Redesigning a minibinder against shikimate kinase

The target was shikimate kinase from Cytophagales.

Target sequence: MKIYLIGMPGSGKTTLGRQLAEELLLLFVDLDKEIERQEGKSISQIFAEQGEDYFRQVESRLLTEWASSTKGFVMATGGGAPCFYNGMDTILKTGFSIFLDVPVSELLARLDRKTDRPLLHAADAAERREKITTMSHVRQPIYATANVTIHNADLPALLKAIHLKN

Starting binder sequence: MKKKFKLTKEQFAFFFALEIMSQNFKGDEKKAKAAAKALVKDIFKKGKKFKLTEKDFDELIKNKDAKESFKDFLAEVEKD

The two are predicted to dock like this:
Amino acid sequence: MKIYLIGMPGSGKTTLGRQLAEELLLLFVDLDKEIERQEGKSISQIFAEQGEDYFRQVESRLLTEWASSTKGFVMATGGGAPCFYNGMDTILKTGFSIFLDVPVSELLARLDRKTDRPLLHAADAAERREKITTMSHVRQPIYATANVTIHNADLPALLKAIHLKN
Amino acid sequence: MKKKFKLTKEQFAFFFALEIMSQNFKGDEKKAKAAAKALVKDIFKKGKKFKLTEKDFDELIKNKDAKESFKDFLAEVEKD
Repeated sequence: MKIYLIGMPGSGKTTLGRQLAEELLLLFVDLDKEIERQEGKSISQIFAEQGEDYFRQVESRLLTEWASSTKGFVMATGGGAPCFYNGMDTILKTGFSIFLDVPVSELLARLDRKTDRPLLHAADAAERREKITTMSHVRQPIYATANVTIHNADLPALLKAIHLKN
Repeated sequence: MKKKFKLTKEQFAFFFALEIMSQNFKGDEKKAKAAAKALVKDIFKKGKKFKLTEKDFDELIKNKDAKESFKDFLAEVEKD
């Protein structure tokens, strides 16, 4: 069984994904951590040294490798993974997708607590809100094609969605 | 800390839309640029203060400092 959590950065994919994987006795996969492990450097270093196009190619390759495997898992996808190289189509063809739809105000609150975001924290509050709102707006048509959309998800809501699928 | 080109909200929106549209219209830069421009105009049309002209978009695409600033910001947000 393959379960994909999709949504904006700060939507809770990693936290809820780990909890869900533990409950279902499935492997937990954090795609961003898999990229960093494969490349031997941080995502920021990949962008700086090799560029975004290279990052998106690695992201797509690893998504496809996991999707084509015989393993069951819960995957926390990167925010861009559904959007590039037909990533959403791969997700829809190979497993059950859940869009974690979180209001922009909550995304901002969660992102503000992360200390390794100097450019994000250097922007004023209005600028941060507008940029995150824009990203959410542009990506929403892709995210909304998920098998299920859950607003303000928690672990019980995820489990219910998976039960109803079956 | 190196000072970065400061993107306006419209400039940021254009780069972000263009990244996705370039993939969606792979091999057709004209369609990708047109789709990105249309999306940005739709996002900001409510305010009736949309400030970027066609020339501004063309100049922005060529601005390496603006593009670098956008990609640096995107990398931070993608650290989910």

All structures and outcomes here were inferred from computer predictions rather than measured.

The first design carried E76S, and the predicted verdict was a neutral change. The binder's Glu76 had lain against target residues Arg117, Pro118 and Leu119, hydrogen bonding to the backbone of that stretch. Serine only grazed the target's Arg128, but the binder shifted and its Asn24 found the backbone of target Cys83 and Tyr85, which may have offset the loss. The starting sequence remained the parent, the design on which further substitutions were made.

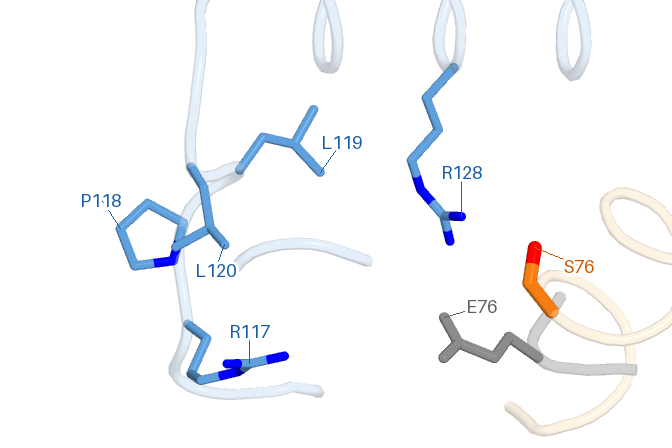
E76S, with the old side chain in gray, the new one in orange, and target residues Arg117 to Leu120 and Arg128 in blue. Here and below, any dashes link polar atoms that lie close in one sampled model; only those that persist from model to model count as bonds in the text.

With F16V, I20K and L39G in place, the binder was predicted to underperform the parent. Its Phe16 had rested on target Met135, Val138 and Arg139, its Ile20 on Cys83 and its Leu39 on Val138. The variant could not be placed reliably. Shrinking two hydrophobic side chains and charging a third probably removed too much packing, though no one substitution could be blamed.

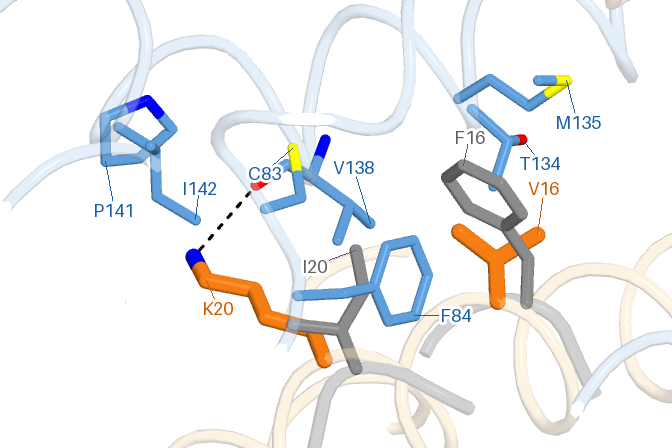
F16V and I20K near the target's Cys83, Phe84, Met135 and Val138.

The K71R variant was computed to bind less strongly than the parent. The binder's Lys71 had formed a salt bridge with target Glu52. Arginine kept the positive charge, yet no dependable binding arrangement emerged, so the contacts left this result unexplained.

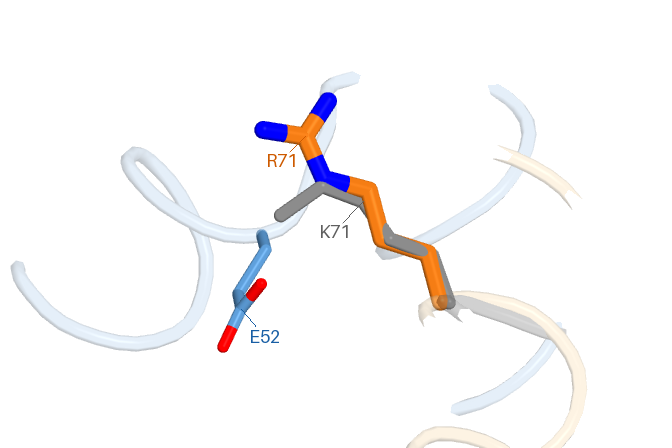
K71R beside the target's Glu52.

In the modelled complex, F16L with K79S enhanced affinity. The binder's Leu16 kept the packing on target Met135 and Val138 while giving up Arg139. Its Lys79 had hydrogen bonded to target Ser44 and Asp116, but had also sat near the positive Arg117, whereas Ser79 simply rested on Ser44. The binder shifted, bringing its Ile20 onto target Phe84 and its Asn24 to the backbone of Asn86. Less repulsion or a better fit for leucine could have been responsible. This design became the parent.

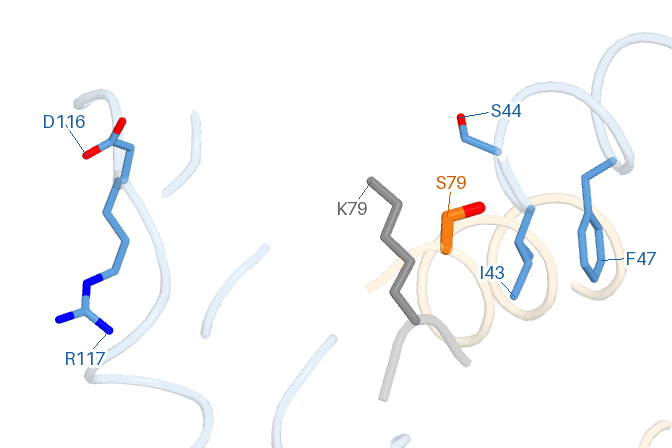
K79S with the target's Ser44, Phe47, Asp116 and Arg117.

The variant with I43F and S79E was one to drop, with far worse predicted binding. The binder's Ile43 had touched target His137 and Val138, and phenylalanine kept only His137. Glu79 lost the contact with target Ser44 and came close to target Glu36. Poorer packing and repulsion between the two acids may both have contributed.

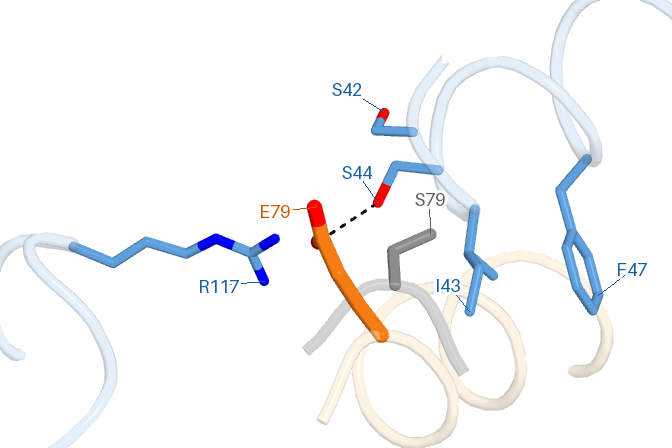
S79E near the target's Ser44, Phe47 and Arg117.

The prediction for A13Y with F73E was that binding weakened greatly. The binder's Ala13 had just brushed target Thr134 and Val138, and its Phe73 had leaned on target Arg128 and Lys131. No convincing complex formed. Tyrosine may have been too large for the space, while glutamate removed an aromatic packing surface.

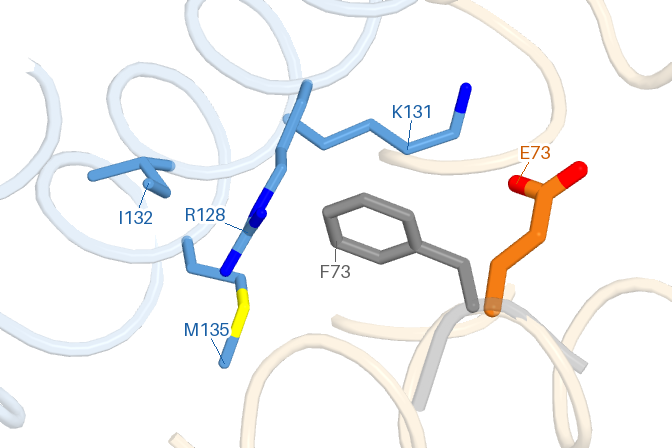
F73E, from the design that also carried A13Y, with the target's Arg128, Lys131, Ile132 and Met135.

For I43W, F73Y and E76D together, the predicted verdict was a large setback. The binder's Ile43 had packed against target His137 and Val138, and its Phe73 against Arg128 and Lys131, while its Glu76 hardly reached the target. Extra bulk at the two packed positions was a plausible cause, but the variant's placement was too uncertain to tell.

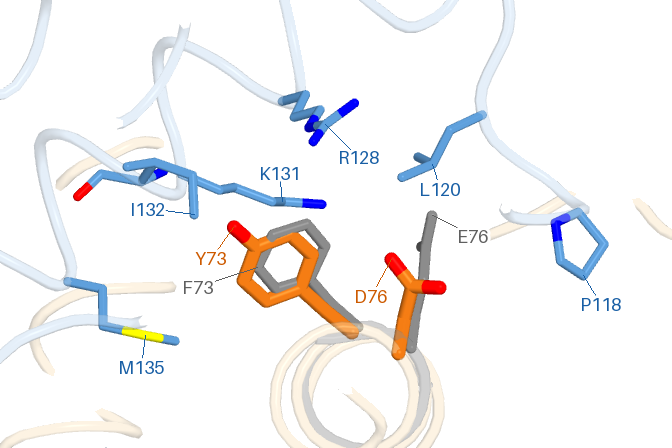
F73Y and E76D among the target's Pro118, Leu120, Arg128, Lys131 and Met135.

With A13V, L39I and A75E in place, the binder fell far short of the parent in the prediction and had no well-defined position on the target. Its Ala13 and Leu39 had made only glancing contacts around target Val138, while its Ala75 had sat against target Phe47. A carboxylate would be a poor partner for that ring, although the other substitutions may also have mattered.

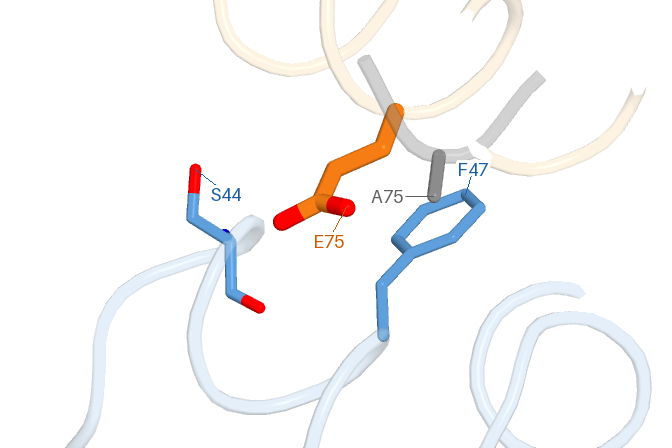
A75E beside the target's Ser44 and Phe47.

The variant with E19D and K67L was expected to bind about as strongly as the parent. The binder's shorter Asp19 still touched target Phe84 and stayed near the like charge of Glu52, though no longer near Asp53. Binder position 67 made no lasting contact as either lysine or leucine. Neither substitution was carried forward from this design.

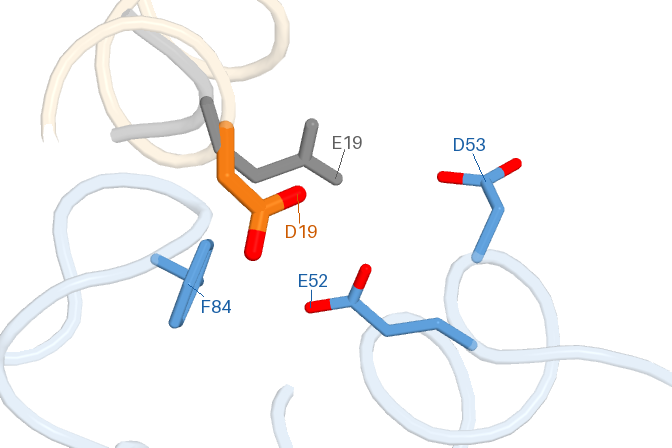
E19D with the target's Glu52, Asp53 and Phe84.

In the modelled complex, F73E alone reduced affinity. The binder's Glu73 gained a salt bridge to target Lys131 but lost the packing on Arg128, suggesting that the ring was worth more than a charge pair. The loss was milder than when A13Y came with it, which implied that Tyr13 had added harm of its own.

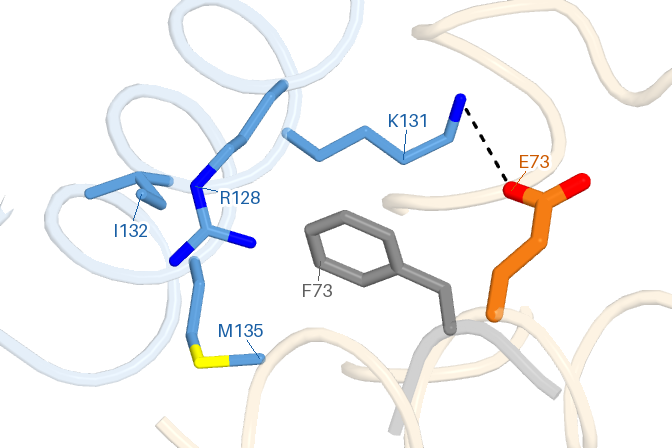
F73E alone, with the target's Arg128, Lys131, Ile132 and Met135.

The Q23K variant was a keeper, predicted to bind the target better. The binder's Gln23 had lain against target Phe84 and Tyr85. Lysine preserved both contacts, extended to Asp53 and Arg56, and formed a salt bridge with Asp53. It seemed to suit this site twice over, offering a long hydrocarbon stem to the aromatic residues and a positive tip to the acid. This design became the parent.

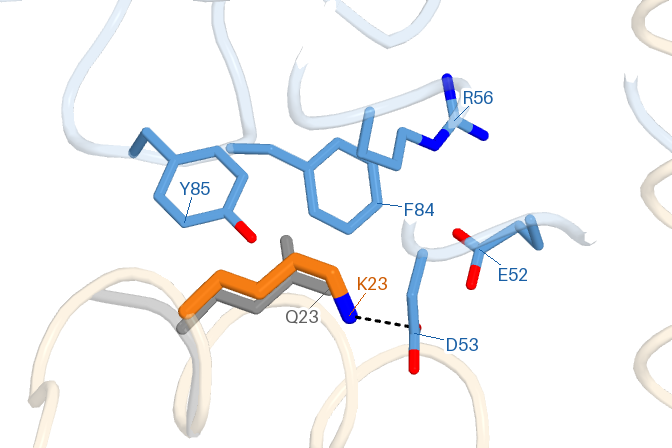
Q23K among the target's Glu52, Asp53, Arg56, Phe84 and Tyr85.

The expectation for N24V was much weaker binding. The binder's Asn24 had hydrogen bonded to the backbone of Cys83, Tyr85 and Asn86 in a target loop. Valine's side chain cannot make such bonds, which probably explained why the variant found no reliable fit.

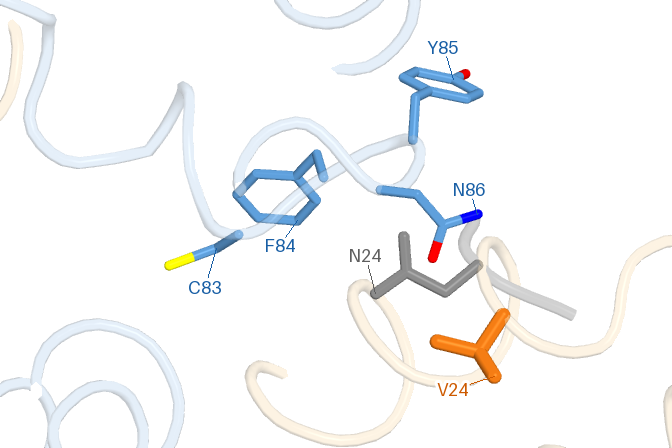
N24V laid onto the parent's pose, beside target residues Cys83 to Asn86.

Taken together, F12A and I43Q amounted to a predicted setback. The binder's Phe12 had covered target Lys131, Thr134 and Met135, while alanine scarcely reached Thr134. Its Gln43 traded target Val138 for Pro141 and hydrogen bonded to the backbone of His137. The binder also shifted, and its Lys71 lost its salt bridges. The new hydrogen bond apparently did not repay these losses.

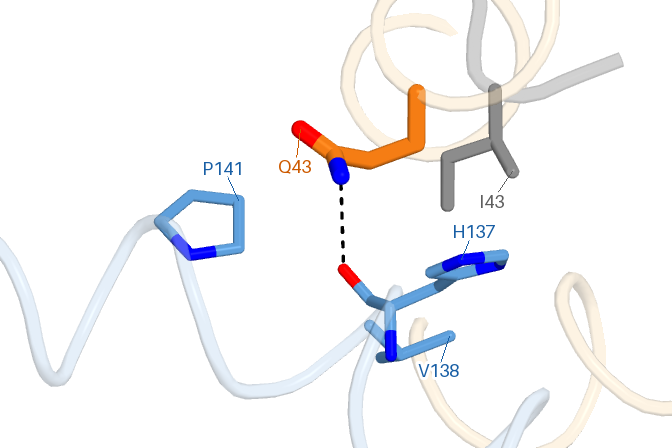
I43Q with the target's His137, Val138 and Pro141.

With E19Y and K23Q in place, the binder was predicted to do far worse than the parent and could not be positioned with confidence. Restoring Gln23 removed the charge that had paired with target Asp53, but glutamine had supported a defined complex before. That pointed to an added cost from the binder's Tyr19, perhaps its bulk, even though it replaced an acid lying near target Glu52 and Asp53.

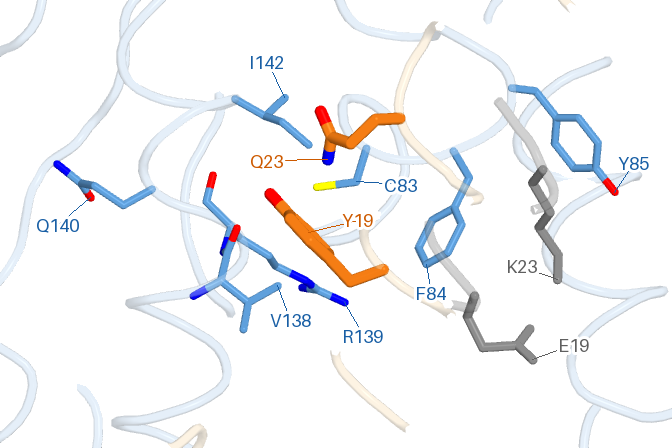
K23Q and E19Y laid onto the parent's pose, near the target's Phe84, Tyr85, Val138 and Arg139.

The variant with F12L, E19D and L39T was computed to bind more strongly than the parent. The binder's Leu12 held on to target Lys131 and Thr134 but not Met135. Its Asp19 touched target Phe84 while staying near the two acids, and its Thr39 gave up a faint contact with Val138. Binder residues Leu16 and Ile20 newly reached target Thr134 and Ile142, respectively, although Lys71 lost its salt bridges. Smaller side chains may have let the first helix settle better, but the credit could not be divided. All three substitutions entered the parent.

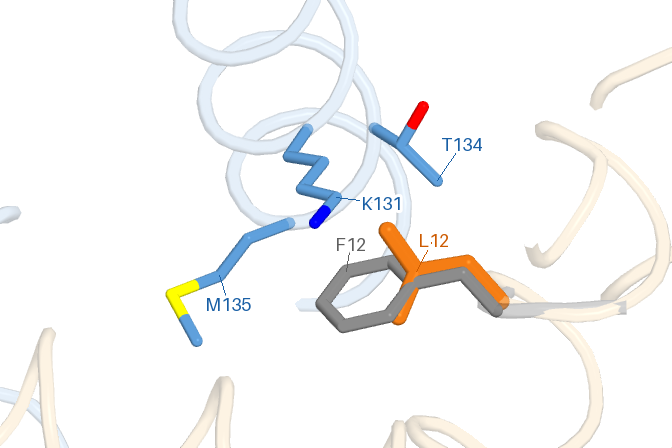
F12L against the target's Lys131, Thr134 and Met135.

In the modelled complex, I43H with E78Q lowered affinity. The binder's Glu78 had formed salt bridges with target Arg56 and Arg139. Neutral glutamine hydrogen bonded to Arg56 and packed on target Ile43, Phe47 and Phe55, but could make neither bridge. The binder's His43 kept target His137 and lost Val138. Either the missing charge or the missing packing could have caused the decline.

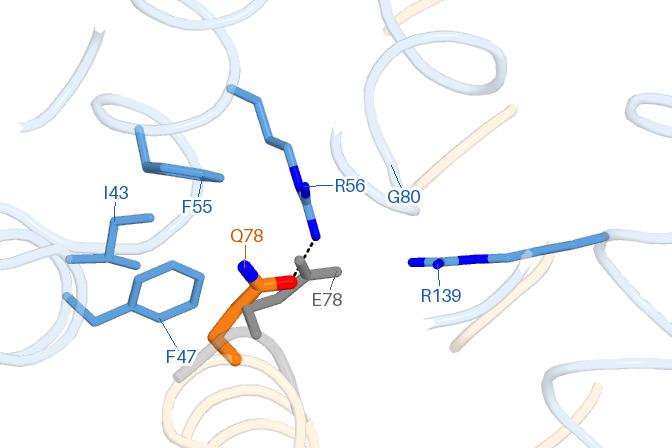
E78Q among the target's Ile43, Phe47, Phe55, Arg56 and Arg139.

The variant with E68Q, K71Y and E78D brought no real gain or loss in predicted binding. The binder's Asp78 no longer packed on target Phe47 but kept the salt bridges to Arg56 and Arg139, hinting that charge mattered more than length. Its Tyr71 picked up a contact with target Glu52, and position 68 stayed out of the interface. The parent was retained.

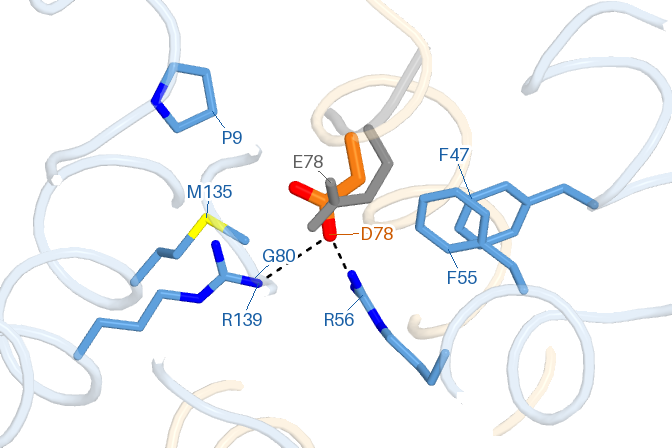
E78D with the target's Phe47, Arg56, Gly80 and Arg139.

The best design overall combined F12L, F16L, E19D, Q23K, L39T and K79S. It was predicted to bind far better than the starting sequence, with a confidently modelled interface.

Final binder sequence: MKKKFKLTKEQLAFFLALDIMSKNFKGDEKKAKAAAKATVKDIFKKGKKFKLTEKDFDELIKNKDAKESFKDFLAEVESD

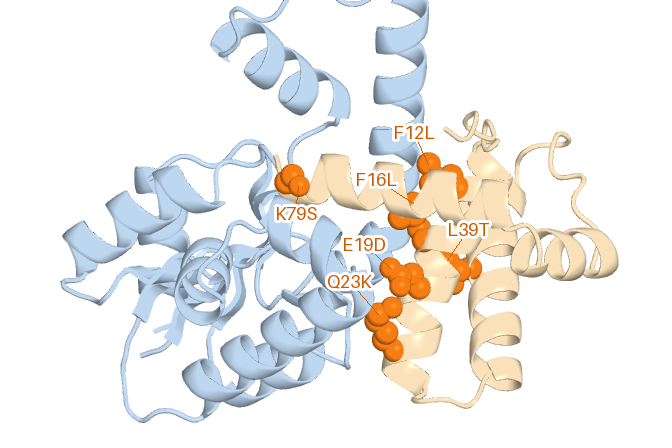
The final complex, with the target in pale blue, the binder in pale orange and the substituted side chains as orange spheres.

Along the binder's first helix, the predictions favored medium-sized hydrophobic side chains: Leu12 and Leu16 against the target helix from Lys131 to Val138, and Ile20 against Cys83, Phe84 and Ile142. Beside these they favored a long positive residue at binder position 23, reaching target Glu52 and Asp53, and an asparagine at 24 to bond with the loop backbone. On the second helix, Ile43 spanned target His137 and Val138, and every design that replaced it fared worse, though always with other substitutions present. On the fourth helix, the preferred designs had Phe73 against target Lys131, Ile132 and Met135, a small Ala75 against Phe47, an acid at 78 paired with Arg56 and Arg139, and an uncharged Ser79 by Ser44.

The predictions argued most directly against valine at binder position 24, glutamate at 73 and arginine at 71. Designs with several substitutions also cautioned against tyrosine at 13 or 19, acids at 75 or 79, removing the charge at 78, and cutting the first helix's hydrophobic residues down much below the size of leucine.